The starting design is a 94-residue minibinder whose three helices rest against a largely helical face of a STAS domain-containing protein from Pasteurellaceae.

Target sequence: MQAEKHLKWAAEQNDDRIAFRLDGELSRDTLLPLWNEFQKREQRSSFLSERQIADKNISWDLSQVSRIDSAGFALLCDLLHYCQAKKNADKTLLLENVPPQLLTLADLVGLADWIKPYLK

Starting binder: MSPAEHAAYFKERRRGFIRLAIEQLAARDPSVDPGSAETRRRVIDGFAREILAYLGLSDDFVQFLDDEEAEELLFELFDLAERKLDREGEEAAQ

In silico complex, binder last:
């Protein structure tokens, strides 16, 4: 029996870093709960608030992402753009364990050069 | 979210790719006007031609489209590219 499509995420942090791990599908069918959390990023309680991320090395771990489409990729790009703008300049922002589908999507929309600094 | 709101959200997400590409182009070339319709159309045409090539299709007709037609074509091309990408992913998996 196959589970329904879904997206889960968790934040794990220590003194120096915060790691956001995505699990499941990052797609038009699953992204809405994460998008809603992104819309709340200005709230003091948000795990994406500037207070939470500015003084941390940030990673987005995609090792458990099974499928990504263009809508999911666009949300991920928005998350990267936001984190880059809010983190302190001496901190890092990385994508880890990038699936091949993401690289193809980046090429097709002309963002391969834009995303390259984040790839690990 | 209603079905109409959901559809509008997806369309706006794809417009986000266009905005990011315009920003990157303007960052590399100070002579580029990031607010102009001409810059936006240039980016749309670039995406459309890239996806058409990925699909193995001719791009000769793109130059004859007006701005609204070019953007609608691009959104249709995103859908086709995603279907091809899903097929390739399934074949590679097993």
């Amino acid at each position: 029996m196959q589970a329904e499509k879904h997206l889960k995420w968790a934040a794990e942090q220590n003194d120096d870093r915060i790691a956001f791990r995505l699990d499941g599908e990052l797609s038009r069918d699953t992204l809405l709960p994460l998008w809603n959390e992104f819309q709340k990023r200005e709230q003091r309680s948000s795990f994406l608030s500037e207070r939470q991320i500015a003084d941390k090395n940030i990673s987005w771990d995609l090792s458990q992402v099974s499928r990504i489409d263009s809508a999911g990729f666009a949300l991920l790009c928005d998350l990267l753009h936001y984190c880059q703008a809010k983190k302190n300049a001496d901190k890092t922002l990385l994508l880890e364990n990038v699936p091949p589908q993401l690289l193809t999507l980046a090429d097709l929309v002309g963002l391969a050069d834009w995303i390259k600094p984040y790839l690990k | 979210m209603s079905p109409a709101e959901h559809a509008a959200y997806f369309k706006e997400r794809r417009r986000g790719f266009i905005r990011l590409a315009i920003e990157q182009l303007a960052a590399r070339d100070p002579s580029v006007d990031p607010g102009s319709a001409e810059t936006r159309r240039r980016v749309i045409d670039g995406f459309a031609r890239e996806i058409l090539a990925y699909l193995g299709l001719s791009d000769d007709f793109v130059q004859f489209l007006d701005d609204e037609e070019a953007e609608e074509l691009l959104f249709e091309l995103f859908d086709l590219a995603e279907r091809k990408l899903d097929r390739e992913g399934e074949e590679a998996a097993q």

The binder's first helix runs from target Arg28 past Ala74 to Trp114, its second covers target Leu108 and Val109, and its third reaches target Arg67, Ser70 and Leu105. All structures and outcomes here come from computer prediction, not from experiment. Each variant mutates the reference, the best binder so far, and is compared with it.

## Tyr54 to isoleucine

What does isoleucine in place of Tyr54 do?

It is predicted to impair binding. The tyrosine, on helix 2, lies against target Leu108, and with isoleucine the model cannot place the binder reliably. A shorter, branched side chain may cover that leucine poorly.

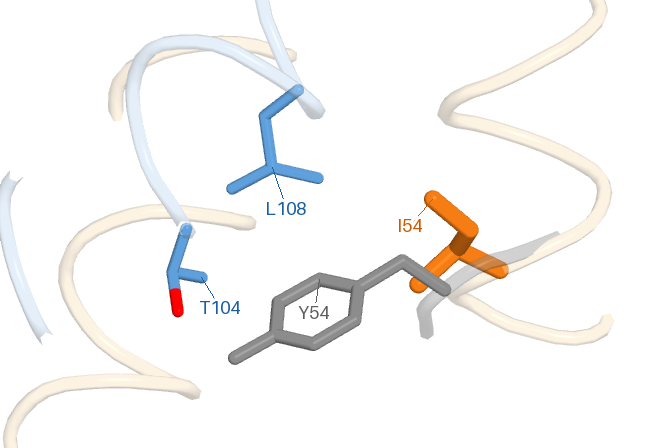
Isoleucine (orange) in place of Tyr54 (gray), with target Thr104 and Leu108 (blue). Dashes in these pictures mark polar contacts in a single prediction; the discussion ignores those that don't recur across predictions.

## Arg14 to histidine

How does histidine in place of Arg14 fare?

Computed binding is about level, so the reference stands. On helix 1, histidine keeps the hydrogen bond to target Ser70 and removes a positive charge near target Arg28, with no evident benefit.

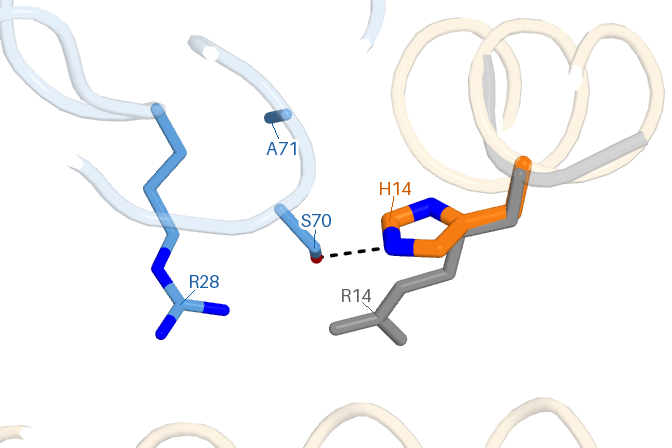
Histidine in place of Arg14, with target Arg28, Ser70 and Ala71.

## Tyr54 to methionine

What about methionine in place of Tyr54?

Computed binding goes down. Without the ring against target Leu108, the binder's position becomes uncertain. Flexible hydrophobic bulk seems an inadequate substitute.

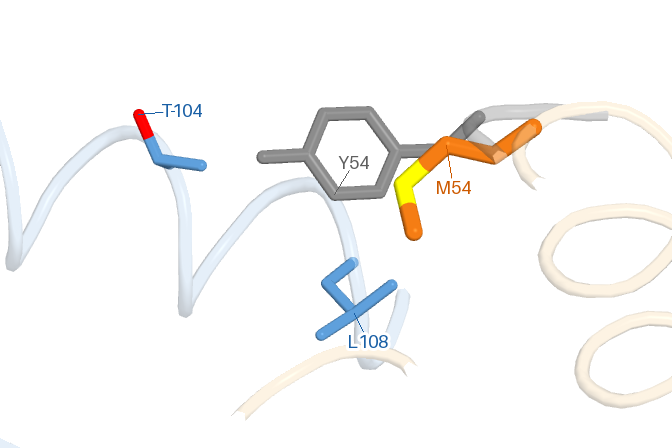
Methionine in place of Tyr54, with target Thr104 and Leu108.

## Tyr54 to aspartate

And aspartate in place of Tyr54?

This is a predicted loss, and no dependable complex emerges. A short, charged side chain presumably makes a poor partner for target Leu108.

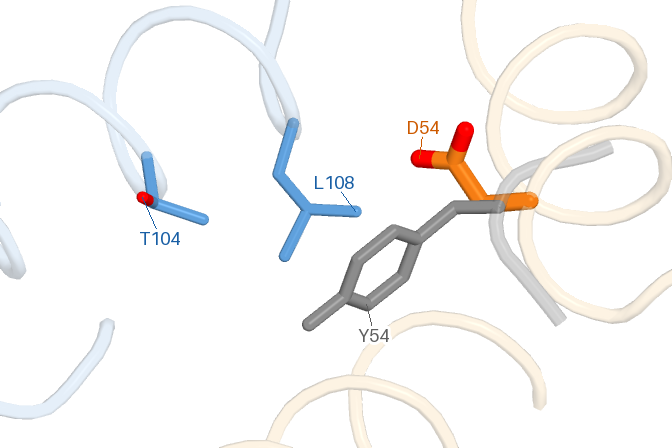
Aspartate in place of Tyr54, with target Thr104 and Leu108.

## Tyr9 to isoleucine

Does isoleucine in place of Tyr9 matter?

Predicted binding hardly moves, and tyrosine stays. On helix 1, it touches target Leu31 and Trp35, while isoleucine reaches only Trp35. Elsewhere, binder Arg13 leaves target Ala74 and binder Leu20 meets target Trp114, so the changes may cancel.

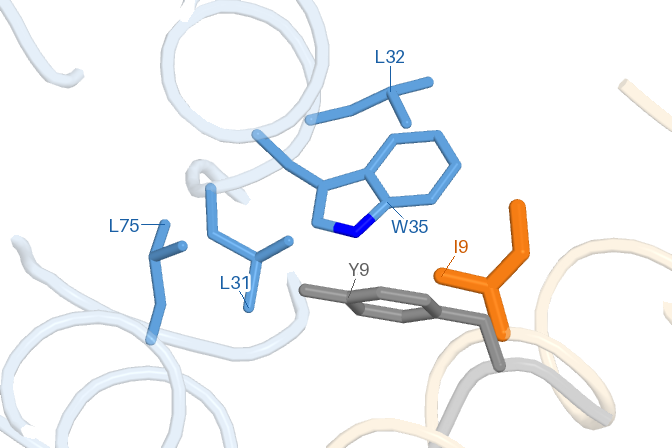
Isoleucine in place of Tyr9, with target Leu31, Leu32 and Trp35.

## Asp86 to glutamine

What follows from glutamine in place of Asp86?

The variant is less likely to bind, by the model. The aspartate, on helix 3, forms a salt bridge with target Arg67. Neutral glutamine cannot, which may be why the binder's placement turns doubtful.

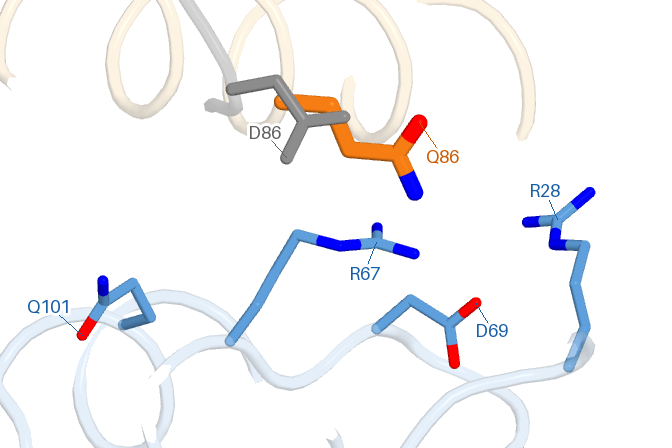
Glutamine in place of Asp86, with target Arg28, Arg67, Asp69 and Gln101.

## Glu50 to arginine

What happens with arginine in place of Glu50?

It is predicted to improve binding, and this variant becomes the reference. The glutamate, on helix 2, leans on target Leu108. Arginine keeps that contact, reaches target Gly110 and hydrogen-bonds to the backbone of target Asp107, probably helped by its length and donor groups. Binder Leu20 also meets target Trp114 and binder Glu23 hydrogen-bonds to target His81, while binder Arg13 leaves target Ala74.

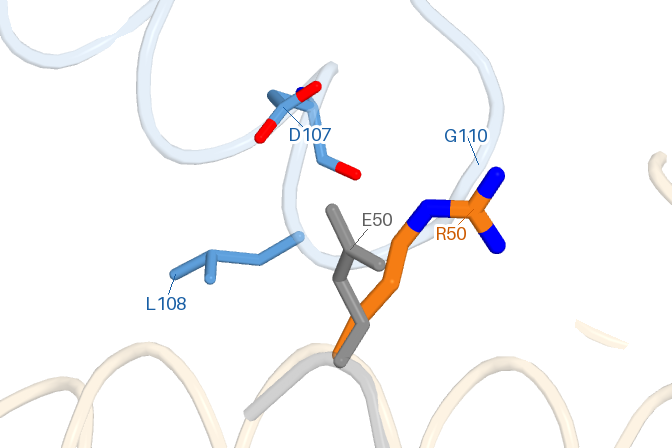
Arginine in place of Glu50, with target Asp107, Leu108 and Gly110.

## Asp79 to glutamate

How does glutamate in place of Asp79 compare?

Computed binding falls. The aspartate, on helix 3, only grazes target Arg28, whereas the longer glutamate forms a salt bridge with it. That seemingly favorable contact leaves the loss unexplained.

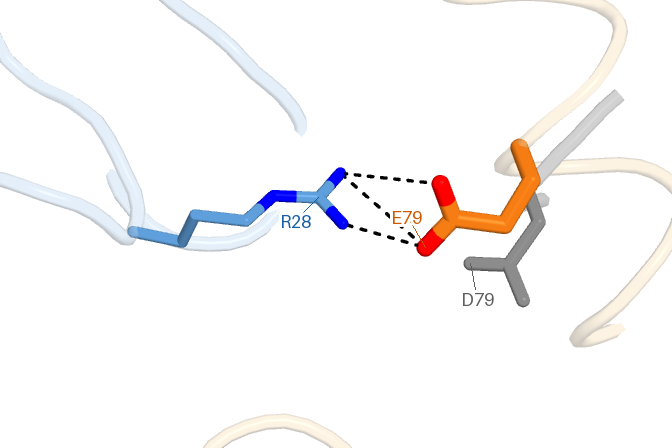
Glutamate in place of Asp79, with target Arg28.

## Asp79 to tryptophan

What of tryptophan in place of Asp79?

It is predicted to impair binding. The model finds no convincing arrangement for the complex, so contacts cannot show what the large ring does near target Arg28.

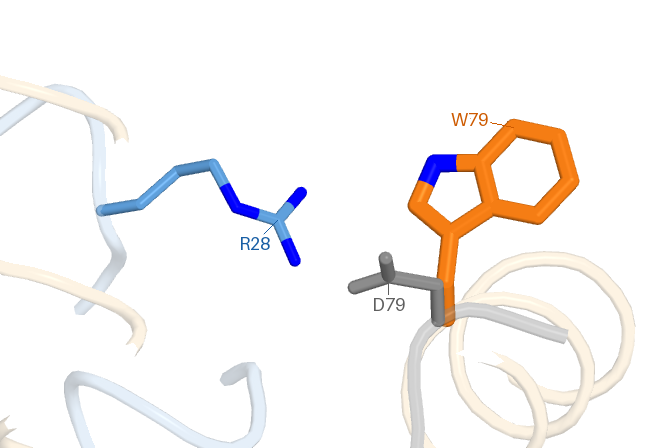
Tryptophan in place of Asp79, with target Arg28.

## Asp86 to leucine

Where does leucine in place of Asp86 lead?

It leads to a predicted loss, with the binder's position unresolved. Like glutamine, leucine has no charge to offer target Arg67, which suggests that the salt bridge matters.

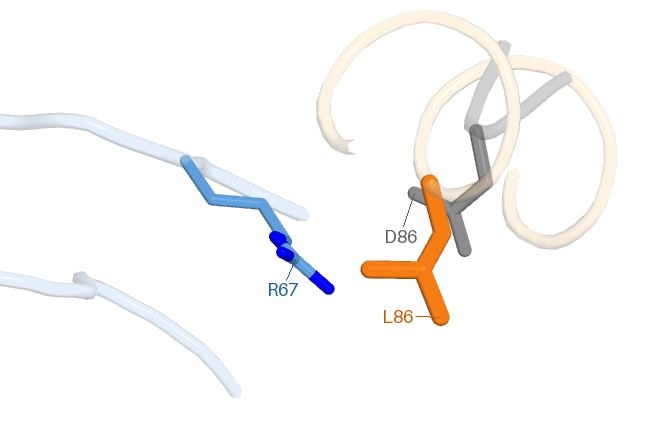
Leucine in place of Asp86, with target Arg67.

## Phe17 to histidine

What does histidine in place of Phe17 change?

Computed binding goes down. From helix 1, phenylalanine contacts target Ser70, Phe73, Ala74 and Val109. Histidine keeps Phe73 and Ala74 and hydrogen-bonds to the Ser70 backbone, but may be too polar for this greasy patch. Binder Arg50 also loses target Gly110, and new contacts farther along helix 1 evidently do not compensate.

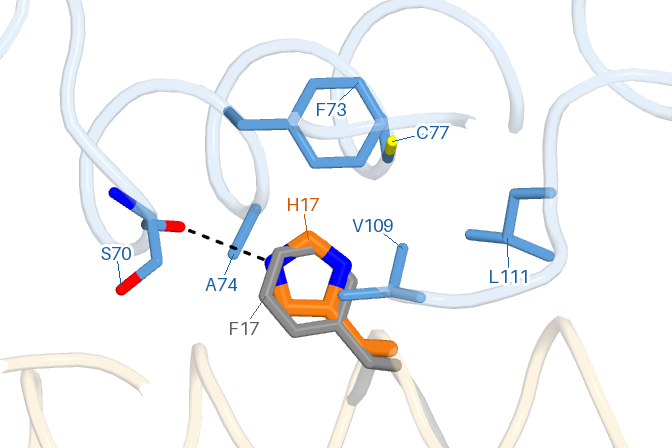
Histidine in place of Phe17, with target Ser70, Phe73, Ala74 and Val109.

## Ala81 to valine

How does valine in place of Ala81 turn out?

It is a predicted loss. Valine, on helix 3, presses on target Leu108, which alanine only brushes, but binder Arg50 loses target Gly110 and binder Leu85 loses target Thr104. The added bulk may nudge those neighbors away.

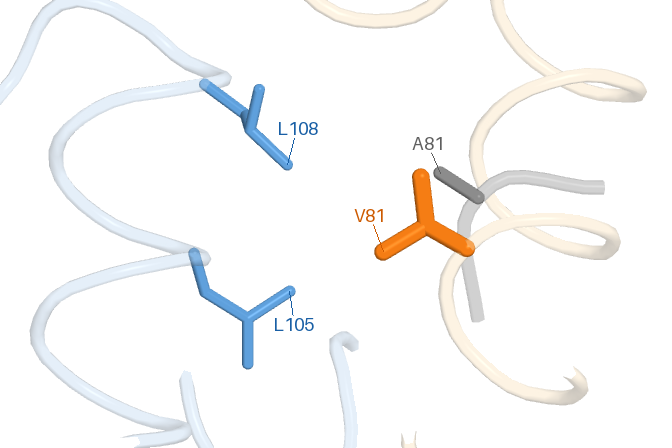
Valine in place of Ala81, with target Leu105 and Leu108.

## Arg14 to lysine

Does lysine in place of Arg14 make a difference?

By the model, binding becomes less likely. Lysine keeps the charge but scarcely reaches target Ser70. Since histidine retains the hydrogen bond there at no predicted cost, that bond seems more important than charge.

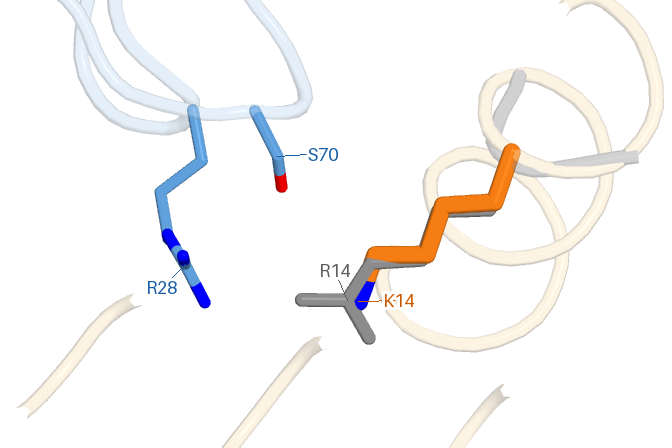
Lysine in place of Arg14, with target Arg28 and Ser70.

## Phe17 to leucine

What comes of leucine in place of Phe17?

It brings a large predicted gain and joins Arg50 in the reference. Leucine keeps target Phe73 and Ala74 while giving up Ser70 and Val109. Binder Arg13, Leu20 and Phe78 gain contact with target Ala71, Cys77 and Ser70 respectively, though Arg13 loses its salt bridge to target Asp78. A smaller nonpolar side chain may let the surrounding interface settle more snugly.

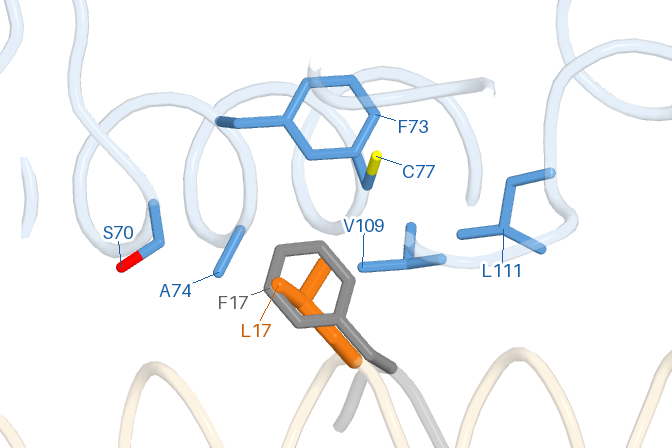
Leucine in place of Phe17, with target Ser70, Phe73, Ala74, Cys77 and Val109.

## Leu17 to tyrosine

And tyrosine in place of Leu17?

Computed binding drops sharply. Tyrosine adds hydrogen bonds to the backbone of target Ser70 and Ala74 and touches target Val109, yet binder His6 parts from target Arg28 and binder Leu20 from target His81. The bulky ring may prop helix 1 away.

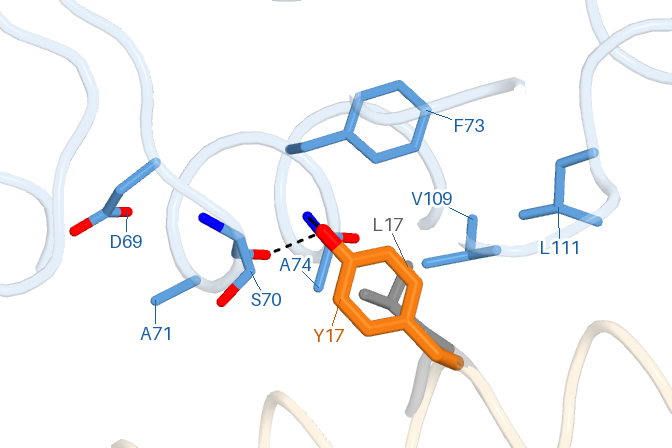
Tyrosine in place of Leu17, with target Ser70, Phe73, Ala74 and Val109.

## Arg83 to alanine

What is the effect of alanine in place of Arg83?

Predicted binding is essentially unchanged, and arginine stays. Neither side chain makes lasting contact with the target from this spot on helix 3.

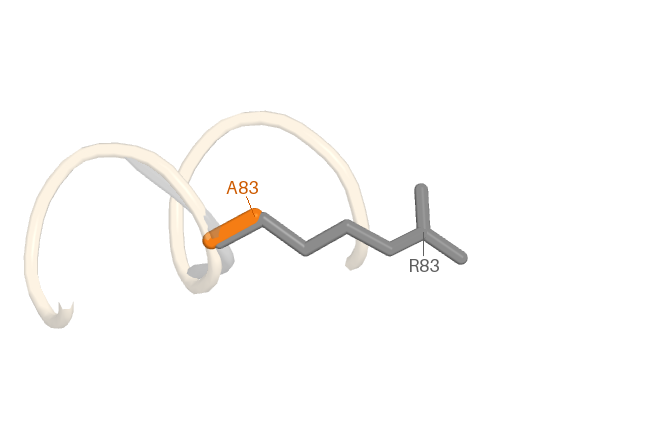
Alanine in place of Arg83, with no target residue near enough to draw.

## Arg13 to isoleucine

How about isoleucine in place of Arg13?

Computed binding holds steady, so the mutation is not carried forward. On helix 1, isoleucine keeps target Trp35 and Ala71 and adds Leu31, while binder Asp79 gains a salt bridge to target Arg28. Nonpolar contact, which arginine's stem also supplies, may suffice here.

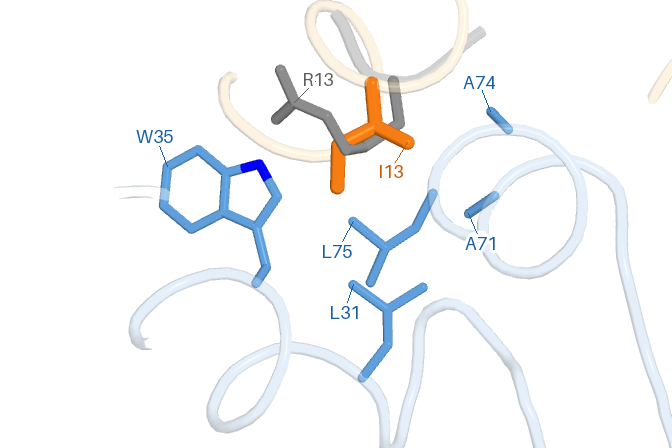
Isoleucine in place of Arg13, with target Leu31, Trp35 and Ala71.

## Ala21 to tyrosine

What does tyrosine in place of Ala21 bring?

There is no clear predicted change, and alanine remains. From helix 1, alanine skims target Val109 and Leu111, while tyrosine rests on target Gly110. That loop apparently accommodates a ring without rewarding it.

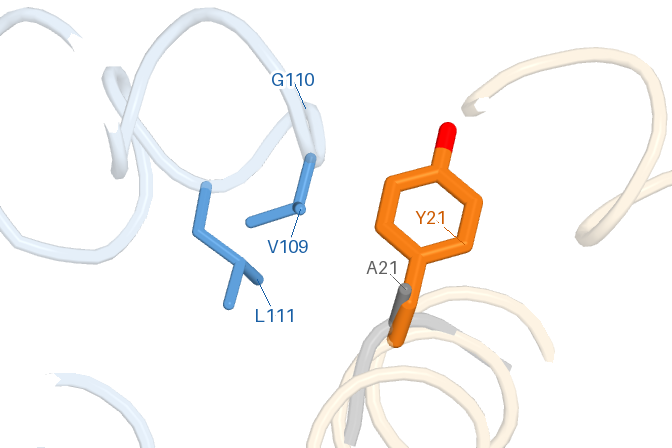
Tyrosine in place of Ala21, with target Val109, Gly110 and Leu111.

## Phe78 to asparagine

How does asparagine in place of Phe78 fare?

It is predicted to impair binding severely. The phenylalanine, on helix 3, spans target Ser70 and Val109, whereas asparagine only hydrogen-bonds to Ser70. Among other shifts, binder Arg14 loses its own bond to that serine. A small polar group probably cannot replace the ring's hydrophobic cover.

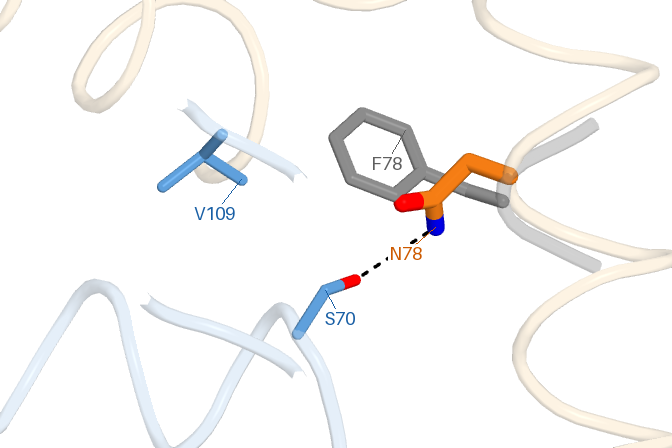
Asparagine in place of Phe78, with target Ser70 and Val109.

## The overall picture

Which variant ranks highest?

The one with arginine in place of Glu50 and leucine in place of Phe17 does, with computed binding far above the start.

Its sequence: MSPAEHAAYFKERRRGLIRLAIEQLAARDPSVDPGSAETRRRVIDGFARRILAYLGLSDDFVQFLDDEEAEELLFELFDLAERKLDREGEEAAQ

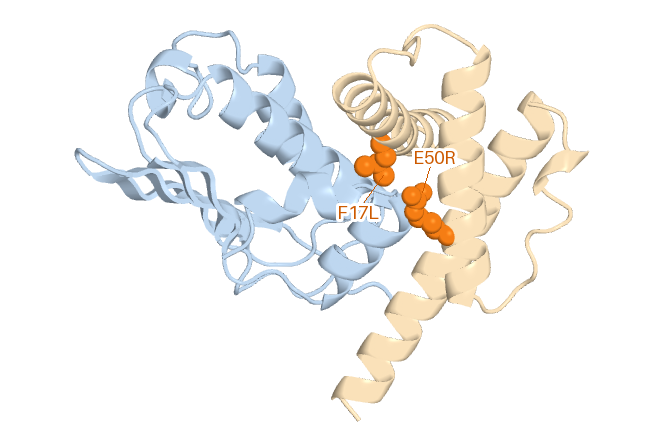
The whole complex, with the target pale blue, the binder pale orange, and binder Leu17 and Arg50 as orange spheres.

What does this target want from a binder?

The predictions favor a closely fitted hydrophobic center: compact Leu17 against target Phe73 and Ala74, aromatic Phe78 over target Val109, and aromatic Tyr54 on target Leu108. Binder Phe10, Leu20 and Leu85 extend that packing, though no variant tests them. Around it, the model prefers arginine at binder position 50 near target Gly110, aspartate at 86 facing target Arg67, and a side chain at 14 that hydrogen-bonds to target Ser70.

Binder positions 9, 13, 21 and 83 tolerate the mutations tried. The predictions argue against rings at 17, a small polar residue at 78, larger side chains at 79 or 81, and giving up the ring at 54 or the charge at 86.